Designing a nanobody against an Ignisphaera DUF2283 protein

The target is a DUF2283 domain-containing protein from Ignisphaera, or possibly one domain of it. The binder is a 121-residue nanobody (VHH).

Target sequence: MSGVKLMDEGNEEYVVDLKSLGNAKIIYNSVTDTLHIIIDEGEADKAMLLENNIVVRIRNGRVIEIGIPDITKIIQE

Starting nanobody: QVQLVESGGGLVQAGGSLRLSCAASGRTLNAEYMGWFRQAPGKEREFVAVVHLIIDRTDYAHSVKGRFTISRDNAKNTVYLQMNSLKPEDTAVYYCAVGAISIRGELEDYWGQGTQVTVSS

The two are predicted to dock like this:
């Protein structure tokens, strides 16, 4: 099983399936300068803000979306 | 569905201030931002200000930076736009917006009906 585990403050584990990243839809929102990696459909029941400002949206213990704010600032020299 | 109700527009003299409010109702768990856009007659709708809901960061158009302040009240699902030092070129219909990732994994924007701001010289 290829996956990456995330832990929240309640010590619950969430899984990112690395194989599903290869099929993810990628969307850019210019209003927020955020790159969205859409792994699965559905309404999130939890959102996490990681220390590196990456937003993770979760449904039923699985990551369904990863958001990377300020993407143009990260990828510029 | 998300419904947005703007208020606080009106007529004000140059140099004056107004405070706009936008109350959101409905489900917003997938919401990414709330913000303000404006449209003057014969012009395209333009970005004014945004608050990023998860990272809690604000951004502004260059033309309003230092004069306008966006803020939010999480308990009421409401954002505010404090507009100071108003100029005639700020005259426009101001629209509140909520941007979200839909349940189908697409960007969706929801808009209010707008509130008129008129700044007289």
């Amino acid at each position: 099983m290829s996956g990456v585990k995330l832990m929240d403050e309640g010590n619950e584990e969430y899984v990112v399936d690395l194989k599903s990243l290869g099929n993810a839809k990628i969307i850019y929102n210019s209003v927020t300068d955020t790159l969205h990696i859409i792994i699965d459909e559905g309404e999130a029941d939890k959102a996490m803000l990681l220390e590196n400002n990456i937003v993770v949206r979760i449904r039923n213990g699985r990551v369904i979306e990863i958001g990377i704010p300020d993407i143009t600032k990260i990828i510029q020299e | 569905q998300v419904q947005l109700v703007e208020s606080g527009g009106g007529l004000v003299q140059a140099g004056g201030s107004l405070r706009l409010s936008c109350a959101a109702s409905g489900r917003t768990l997938n919401a990414e931002y709330m913000g303000w856009f404006r449209q003057a007659p014969g012009k395209e709708r333009e970005f004014v200000a945004v608050v990023h809901l998860i990272i809690d960061r604000t951004d502004y158009a260059h033309s309003v930076k230092g004069r306008f302040t966006i803020s939010r009240d999480n308990a009421k699902n409401t954002v505010y736009l404090q507009m100071n030092s108003l100029k005639p070129e700020d005259t426009a219909v101001y629209y509140c917006a909520v941007g979200a990732i839909s349940i189908r994994g697409e960007l969706e924007d929801y808009w209010g009906q707008g509130t008129q701001v008129t700044v007289s010289s």

The site spans target strands carrying Ile27, Asn29, His36 and Val55, along with loops bearing Val31, Thr32, Gly42, Glu43 and Asp70. Numbering is sequential along each chain and follows no antibody scheme. Every structure and binding effect here is a computed estimate, not a measurement. Each design adds mutations to the incumbent, the best nanobody so far.

1. Q: Is p.Glu32Asp/p.Gly105Ala predicted to bind less or more avidly than the starting incumbent? A: Less avidly. In the incumbent, CDR1's Glu32 hydrogen-bonds to target Asn29, Thr32, Thr34 and His36, and the backbone of CDR3's Gly105 bonds to target Lys25. The variant has no reliable pose. Aspartate's shorter reach or alanine's added methyl could be responsible.

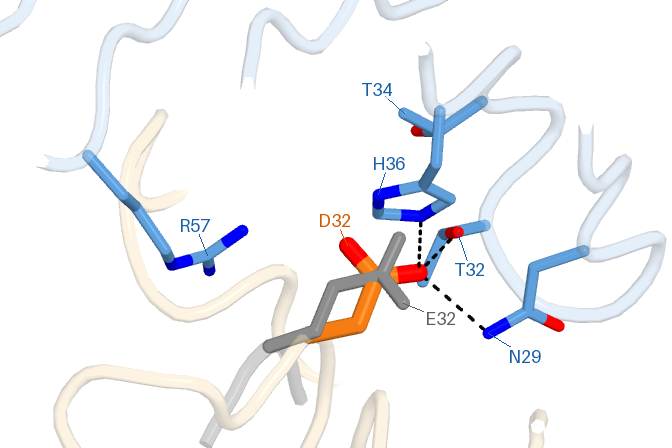
Binder p.Glu32Asp beside target Asn29, Thr32, Thr34 and His36, with the old side chain gray, the new one orange and target residues blue. These views use one predicted model apiece and draw its polar contacts as dashes; only those that persist from model to model count as bonds in the text.

2. Q: I need a binder at least as good as the incumbent. Does p.Tyr33Asp/p.Arg57His/p.Leu107Ser clear that bar? A: No, it is predicted to fall far short. Binder Tyr33 rests on target Val31 and Thr32, binder Arg57 pairs with target Asp70, and binder Leu107 lies against target Ile27 and Asn29. The replacements give up greasy surface and a dependable positive charge, and no trustworthy pose emerges.

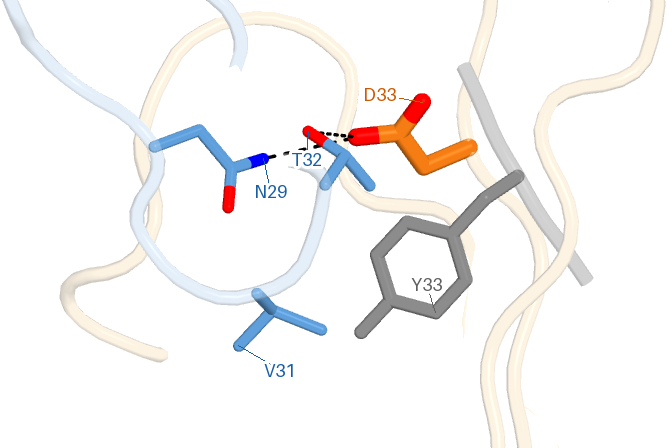
Binder p.Tyr33Asp with target Asn29, Val31 and Thr32.

3. Q: Is p.Tyr33Glu/p.Arg57Lys a stronger binder than the incumbent? A: No, far weaker in the prediction. Lysine retains the charge that faces target Asp70, whereas glutamate replaces a ring with an acid beside nonpolar target Val31. That makes binder position 33 the likelier culprit, though the pose is uncertain.

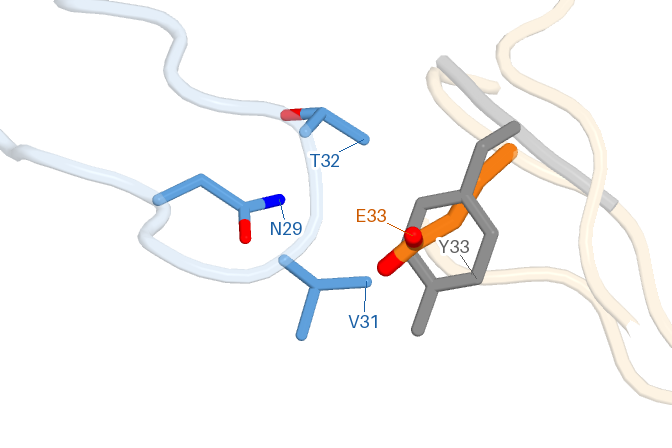
Binder p.Tyr33Glu with target Asn29, Val31 and Thr32.

4. Q: I only have budget for improvements. Does p.Asn30Ser/p.Ala31Ser/p.Glu32Asp qualify? A: It doesn't; predicted binding goes down. In the incumbent's CDR1, Asn30 touches target Glu43 and bonds to the target Ala44 backbone, while Ala31's backbone bonds to target Arg57. The variant cannot be placed with confidence, so disturbance here is hard to separate from the shortening of binder Glu32.

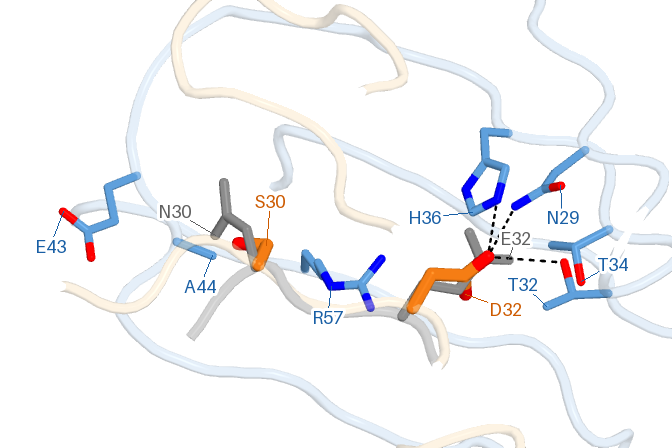
Binder p.Asn30Ser/p.Glu32Asp with target Asn29, Thr32, His36, Glu43 and Ala44.

5. Q: Would p.Glu32Asp/p.Ile101Val/p.Arg104Ser be preferred for engaging the target? A: No, the incumbent is expected to bind better. Its Glu32 and Ile101 both lean on target His36, while its Arg104 only grazes target Lys25 and Glu41. Trimming both neighbors of His36 may loosen the fit, but no dependable pose confirms this.

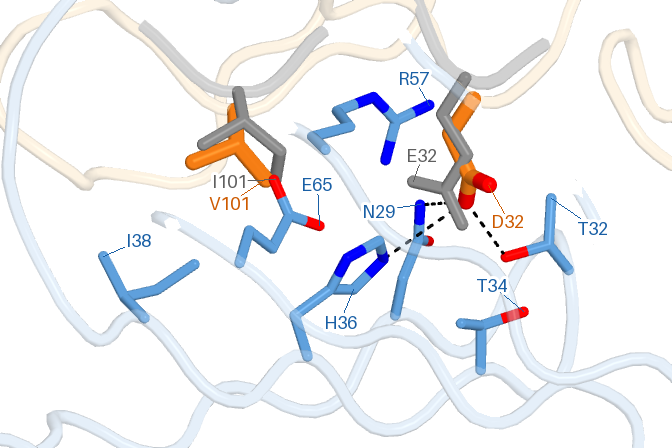
Binder p.Glu32Asp/p.Ile101Val with target Thr32, His36 and Ile38.

6. Q: Does p.Tyr33Lys/p.Ile103Tyr make the association less stable? A: Yes, much less stable in the model. Binder Ile103 sits against target Gly42 and Glu43, making a backbone-to-backbone hydrogen bond with Gly42. The variant's pose is unresolved. Tyrosine may crowd that loop, but charge of either sign at binder position 33 now accompanies large losses, suggesting that target Val31 needs uncharged cover.

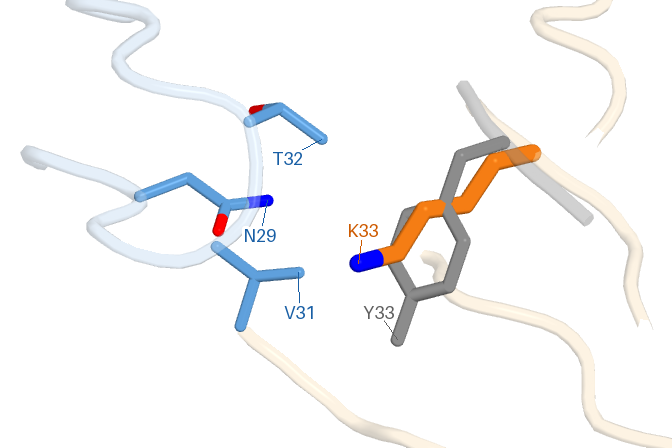
Binder p.Tyr33Lys with target Asn29, Val31 and Thr32.

7. Q: Is p.Leu53Phe/p.Ile55Ser/p.Ile103Thr predicted to bind less or more avidly? A: More avidly, and it becomes the incumbent. In CDR2, residue 53 has no lasting target contact before or after, and Ser55 keeps target Leu49 but lets go of Pro69. Binder Ile54 gains target Ala47, and binder Arg57 gains target Asn53. Binder Thr103 preserves isoleucine's contacts. The smaller serine may let CDR2 settle closer, although no mutation is tested alone.

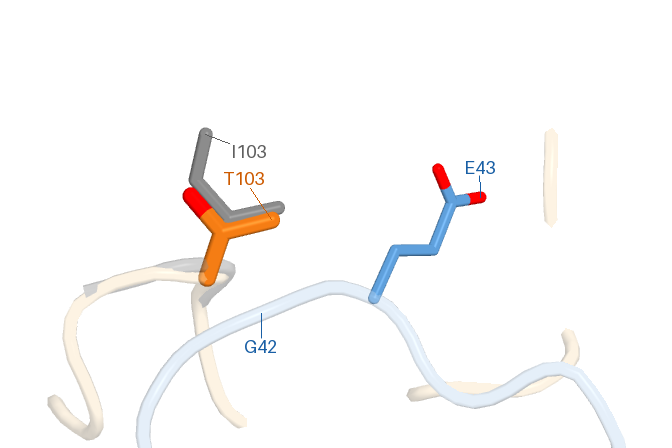
Binder p.Ile103Thr with target Gly42 and Glu43.

8. Q: Does p.His52Ser/p.Gly105Gln at least match the incumbent? A: No, it is computed to fall well short. Binder His52 presses on target Thr32, which serine may not reach. Glutamine adds bulk where the binder's glycine backbone approaches target Lys25. Either could explain the lack of a credible pose.

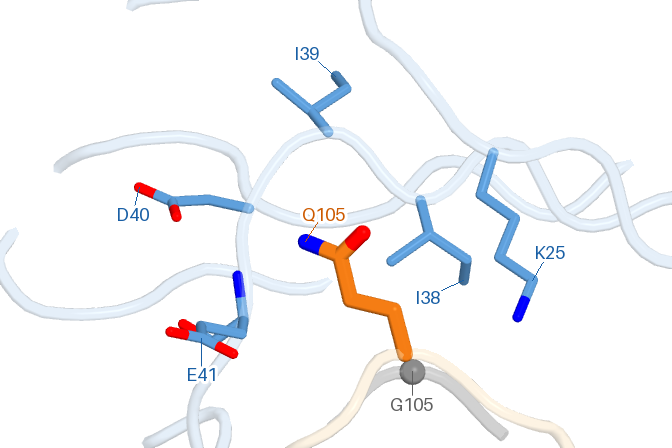
Binder p.Gly105Gln with target Lys25, Ile38, Asp40 and Glu41.

9. Q: Is p.Val50Met/p.His52Asn/p.Ser55Ala a stronger binder? A: No, it is predicted to be weaker. Binder Met50 packs against target Val31 and Thr32, which valine only brushed, and binder Asn52 still meets Thr32. However, binder residue 55 leaves target Leu49, binder Ile54 trades target Ala47 and Val55 for Pro69, and binder Arg57 nears the like-charged target Lys73. CDR2 appears to slip, outweighing the local gain.

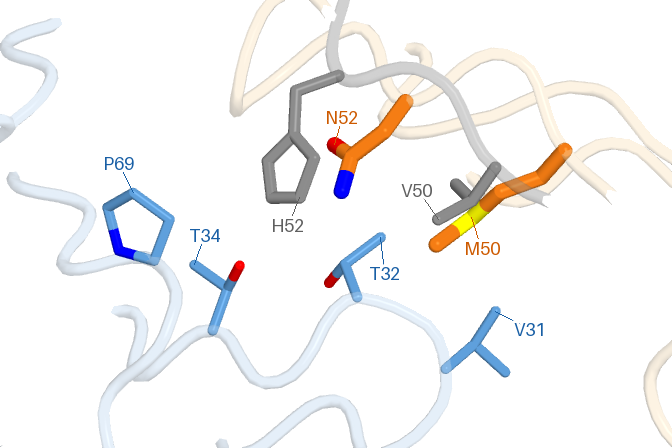
Binder p.Val50Met/p.His52Asn with target Val31, Thr32 and Thr34.

10. Q: Does p.Leu29Trp/p.Val50Ser/p.Ile101Thr qualify as an improvement? A: It doesn't; predicted binding drops sharply, leaving no convincing pose. Binder Leu29 merely skims target Ala44, Asp45 and Arg57, and tryptophan may not fit there. The other mutations put hydroxyls in place of hydrocarbon near target Val31 and His36, which may also cost packing.

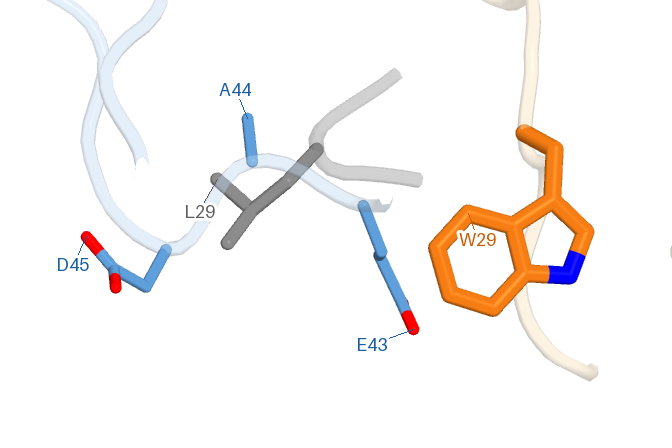
Binder p.Leu29Trp, laid onto the earlier design's pose, with target Glu43, Ala44 and Asp45.

11. Q: Would p.Leu29Ser/p.Arg57Lys be preferred over the incumbent? A: Yes, it binds better in the prediction and takes over. Where leucine made glancing contact, binder Ser29 hydrogen-bonds to target Glu43 and, through its backbone, to target Arg57. Binder Lys57 keeps arginine's contact with target Asn53 and its salt bridge to Asp70. Serine's new bonds are the likelier source of the gain, even though binder Asn30 stops packing on Glu43.

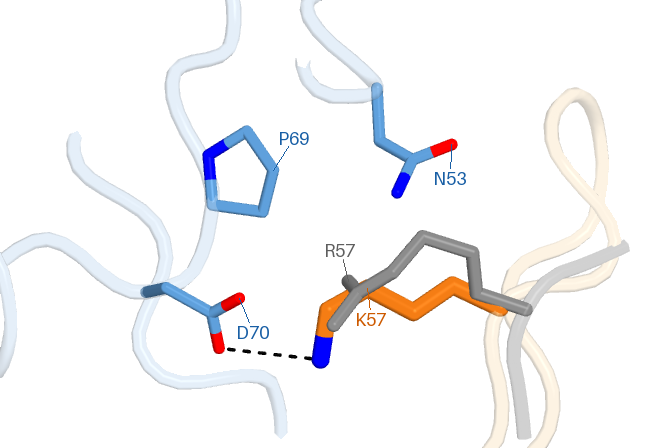
Binder p.Arg57Lys with target Asn53, Pro69 and Asp70.

12. Q: Does p.Tyr33Phe/p.His52Ser/p.Ile101Leu destabilize the association? A: Yes, the modelled association is far less stable, with no settled pose. The original residues cover target Val31, Thr32 and His36. Phenylalanine drops a hydroxyl and leucine shifts a branch, while serine removes a whole ring. That serine also features in design 8, making it a suspect without isolating it.

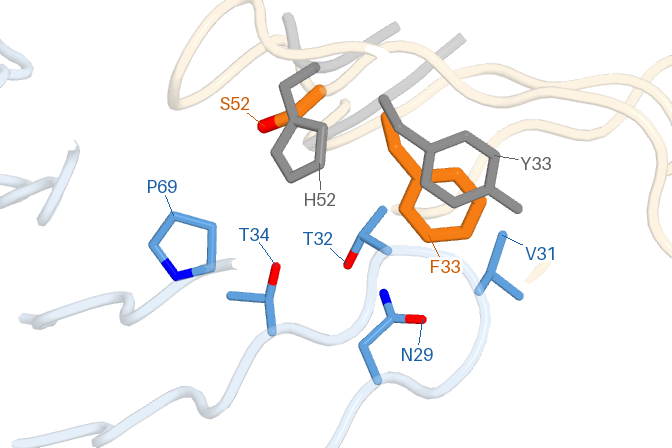
Binder p.Tyr33Phe/p.His52Ser with target Asn29, Val31 and Thr32.

13. Q: Is p.Glu32Asp/p.Arg104Ser/p.Gly105Ala expected to bind less or more avidly? A: Less avidly. Binder Asp32 keeps the hydrogen bonds to target Asn29, Thr32 and His36 but no longer packs on Asn29. Binder residue 104 loses its backbone bond to target Lys25, while Ala105 keeps its own and touches target Ile38. Binder Phe47 also leaves target Val31, and binder Lys57 leaves target Asn53. These losses seem to outweigh new CDR1 contacts with target Gly42 and Glu43.

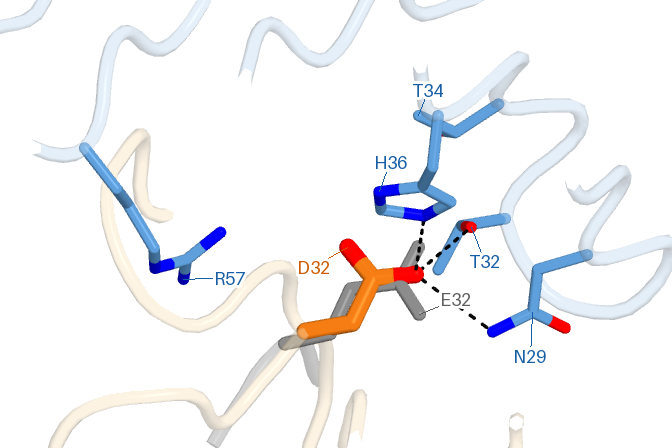
Binder p.Glu32Asp with target Asn29, Thr32, Thr34 and His36.

14. Q: Is p.Glu32Arg/p.Leu107Ala/p.Asp109Glu at least as good as the incumbent? A: Yes, it is predicted to surpass it and is carried forward. Binder Arg32 gives up glutamate's hydrogen bonds, lies along target His36 and Arg57, and forms a salt bridge with target Glu65. That pairing may offset the repulsion from Arg57. Binder Ala107 keeps target Ile27 but loses Asn29, and residue 109 still makes no steady contact. Binder Val50 and Ile101 gain target Val31 and Ile38, respectively. Any credit belongs to the set.

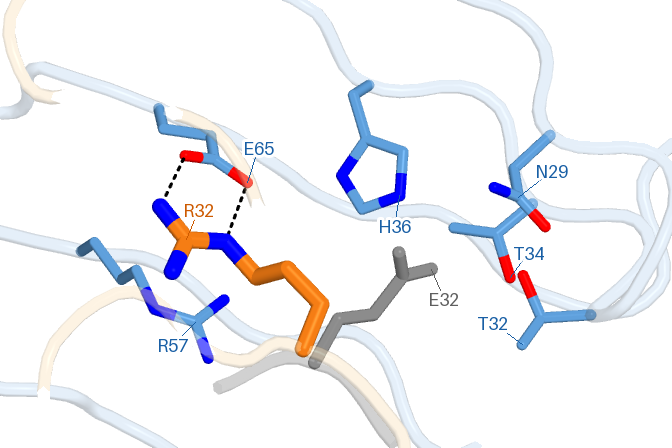
Binder p.Glu32Arg with target His36, Arg57 and Glu65.

15. Q: Is p.Arg27Gln/p.Tyr33Trp/p.Arg104Leu a stronger binder? A: No, it is about equivalent in the model, so the incumbent stays. Binder Trp33 still covers target Val31 and Thr32, though it loses Asn29, suggesting that another large aromatic can serve. Binder residues 27 and 104 contribute little contact before or after.

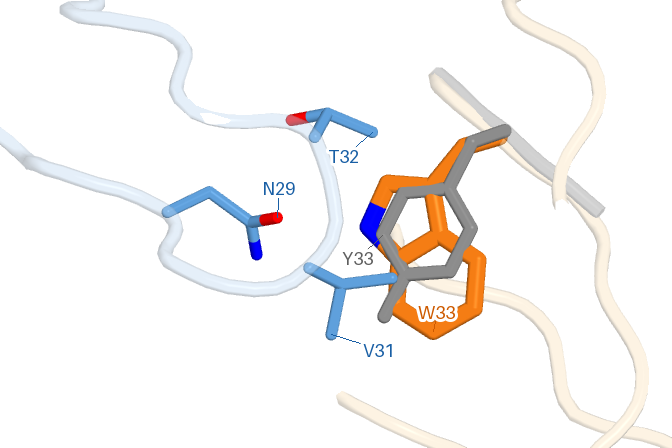
Binder p.Tyr33Trp with target Asn29, Val31 and Thr32.

16. Q: Does p.Arg32His/p.Thr103His/p.Arg104Asn earn a place in a budget for improvements? A: It doesn't; computed binding falls steeply. Binder His32 still touches target His36 and Arg57, but offers Glu65 a hydrogen bond in place of the salt bridge. Binder His103 keeps threonine's contacts and adds a bond to the target Glu43 backbone, while residue 104 stays peripheral. The lost charge pair may matter, but the contacts do not explain so large a drop.

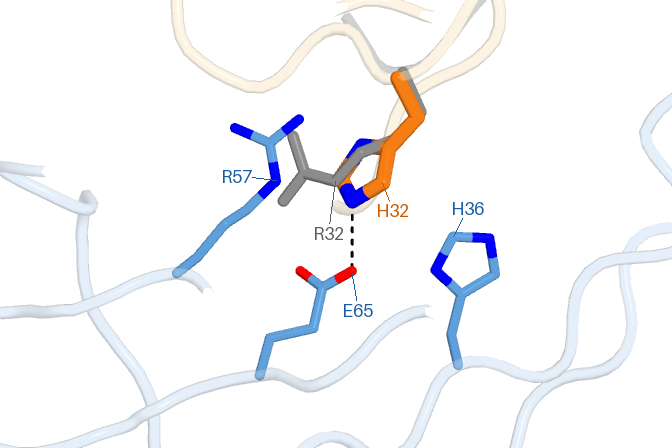
Binder p.Arg32His with target His36, Arg57 and Glu65.

17. Q: Would p.His52Tyr/p.Gly105Leu be preferred for engaging the target? A: No, the incumbent is predicted to bind much better. Both mutations add bulk, one against target Thr32 and the other where the binder backbone bonds to target Lys25. Crowding is plausible, but the variant's placement is too uncertain to tell.

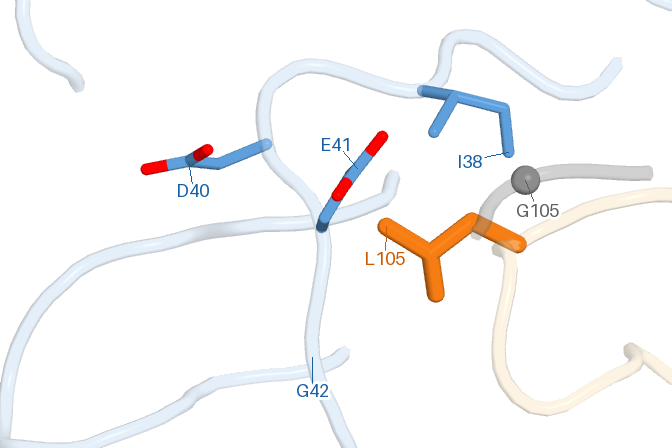
Binder p.Gly105Leu, laid onto the earlier design's pose, with target Ile38, Asp40, Glu41 and Gly42.

18. Q: Does p.Lys57Arg/p.Thr103Ile make the association less stable? A: No, predicted stability is about the same, and the incumbent remains. Binder Arg57 holds the salt bridge to target Asp70, though it loses Asn53 and Pro69 and approaches Lys73. Binder Ile103 keeps threonine's contacts with target Gly42 and Glu43. Restoring both starting residues costs little, hinting that the gains in designs 7 and 11 come from their other mutations.

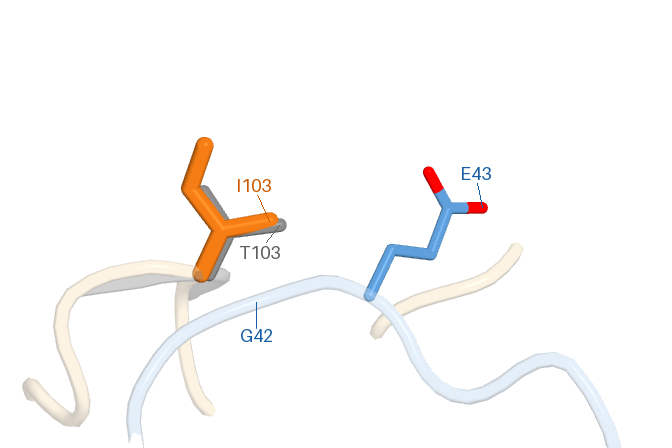
Binder p.Thr103Ile with target Gly42 and Glu43.

The best overall is design 14, which has a confidently modelled interface and is predicted to bind far better than the start. It carries p.Leu29Ser/p.Glu32Arg/p.Leu53Phe/p.Ile55Ser/p.Arg57Lys/p.Ile103Thr/p.Leu107Ala/p.Asp109Glu.

Final nanobody: QVQLVESGGGLVQAGGSLRLSCAASGRTSNARYMGWFRQAPGKEREFVAVVHFISDKTDYAHSVKGRFTISRDNAKNTVYLQMNSLKPEDTAVYYCAVGAISTRGEAEEYWGQGTQVTVSS

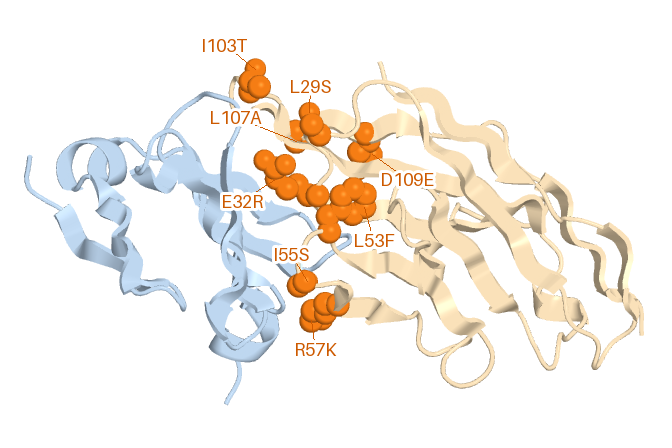
The whole final complex, with the target pale blue, the binder pale orange and side chains that differ from the start as orange spheres.

The predictions favor a binder that surrounds target Val31 and Thr32 with tyrosine or tryptophan at position 33, supported by Phe37, Phe47, Val50 and His52. In CDR1 they favor a small hydrogen-bond donor at 29 for target Glu43, and a long positive side chain at 32 to reach target Glu65. In CDR2, they favor Ile54 against target Ala47 and Val55, Ser55 against target Leu49, and lysine or arginine at 57 for target Asp70. In CDR3, Ile101 covers target His36 and Ile38, threonine or isoleucine at 103 keeps the backbone bond to target Gly42, Gly105 bonds to target Lys25, and alanine at 107 suffices for target Ile27.

Because mutations always come in groups, the warnings are inferences. The predictions disfavor charge at binder position 33, aspartate or histidine at 32, rings at 103, and replacing His52, Ile101 or Gly105.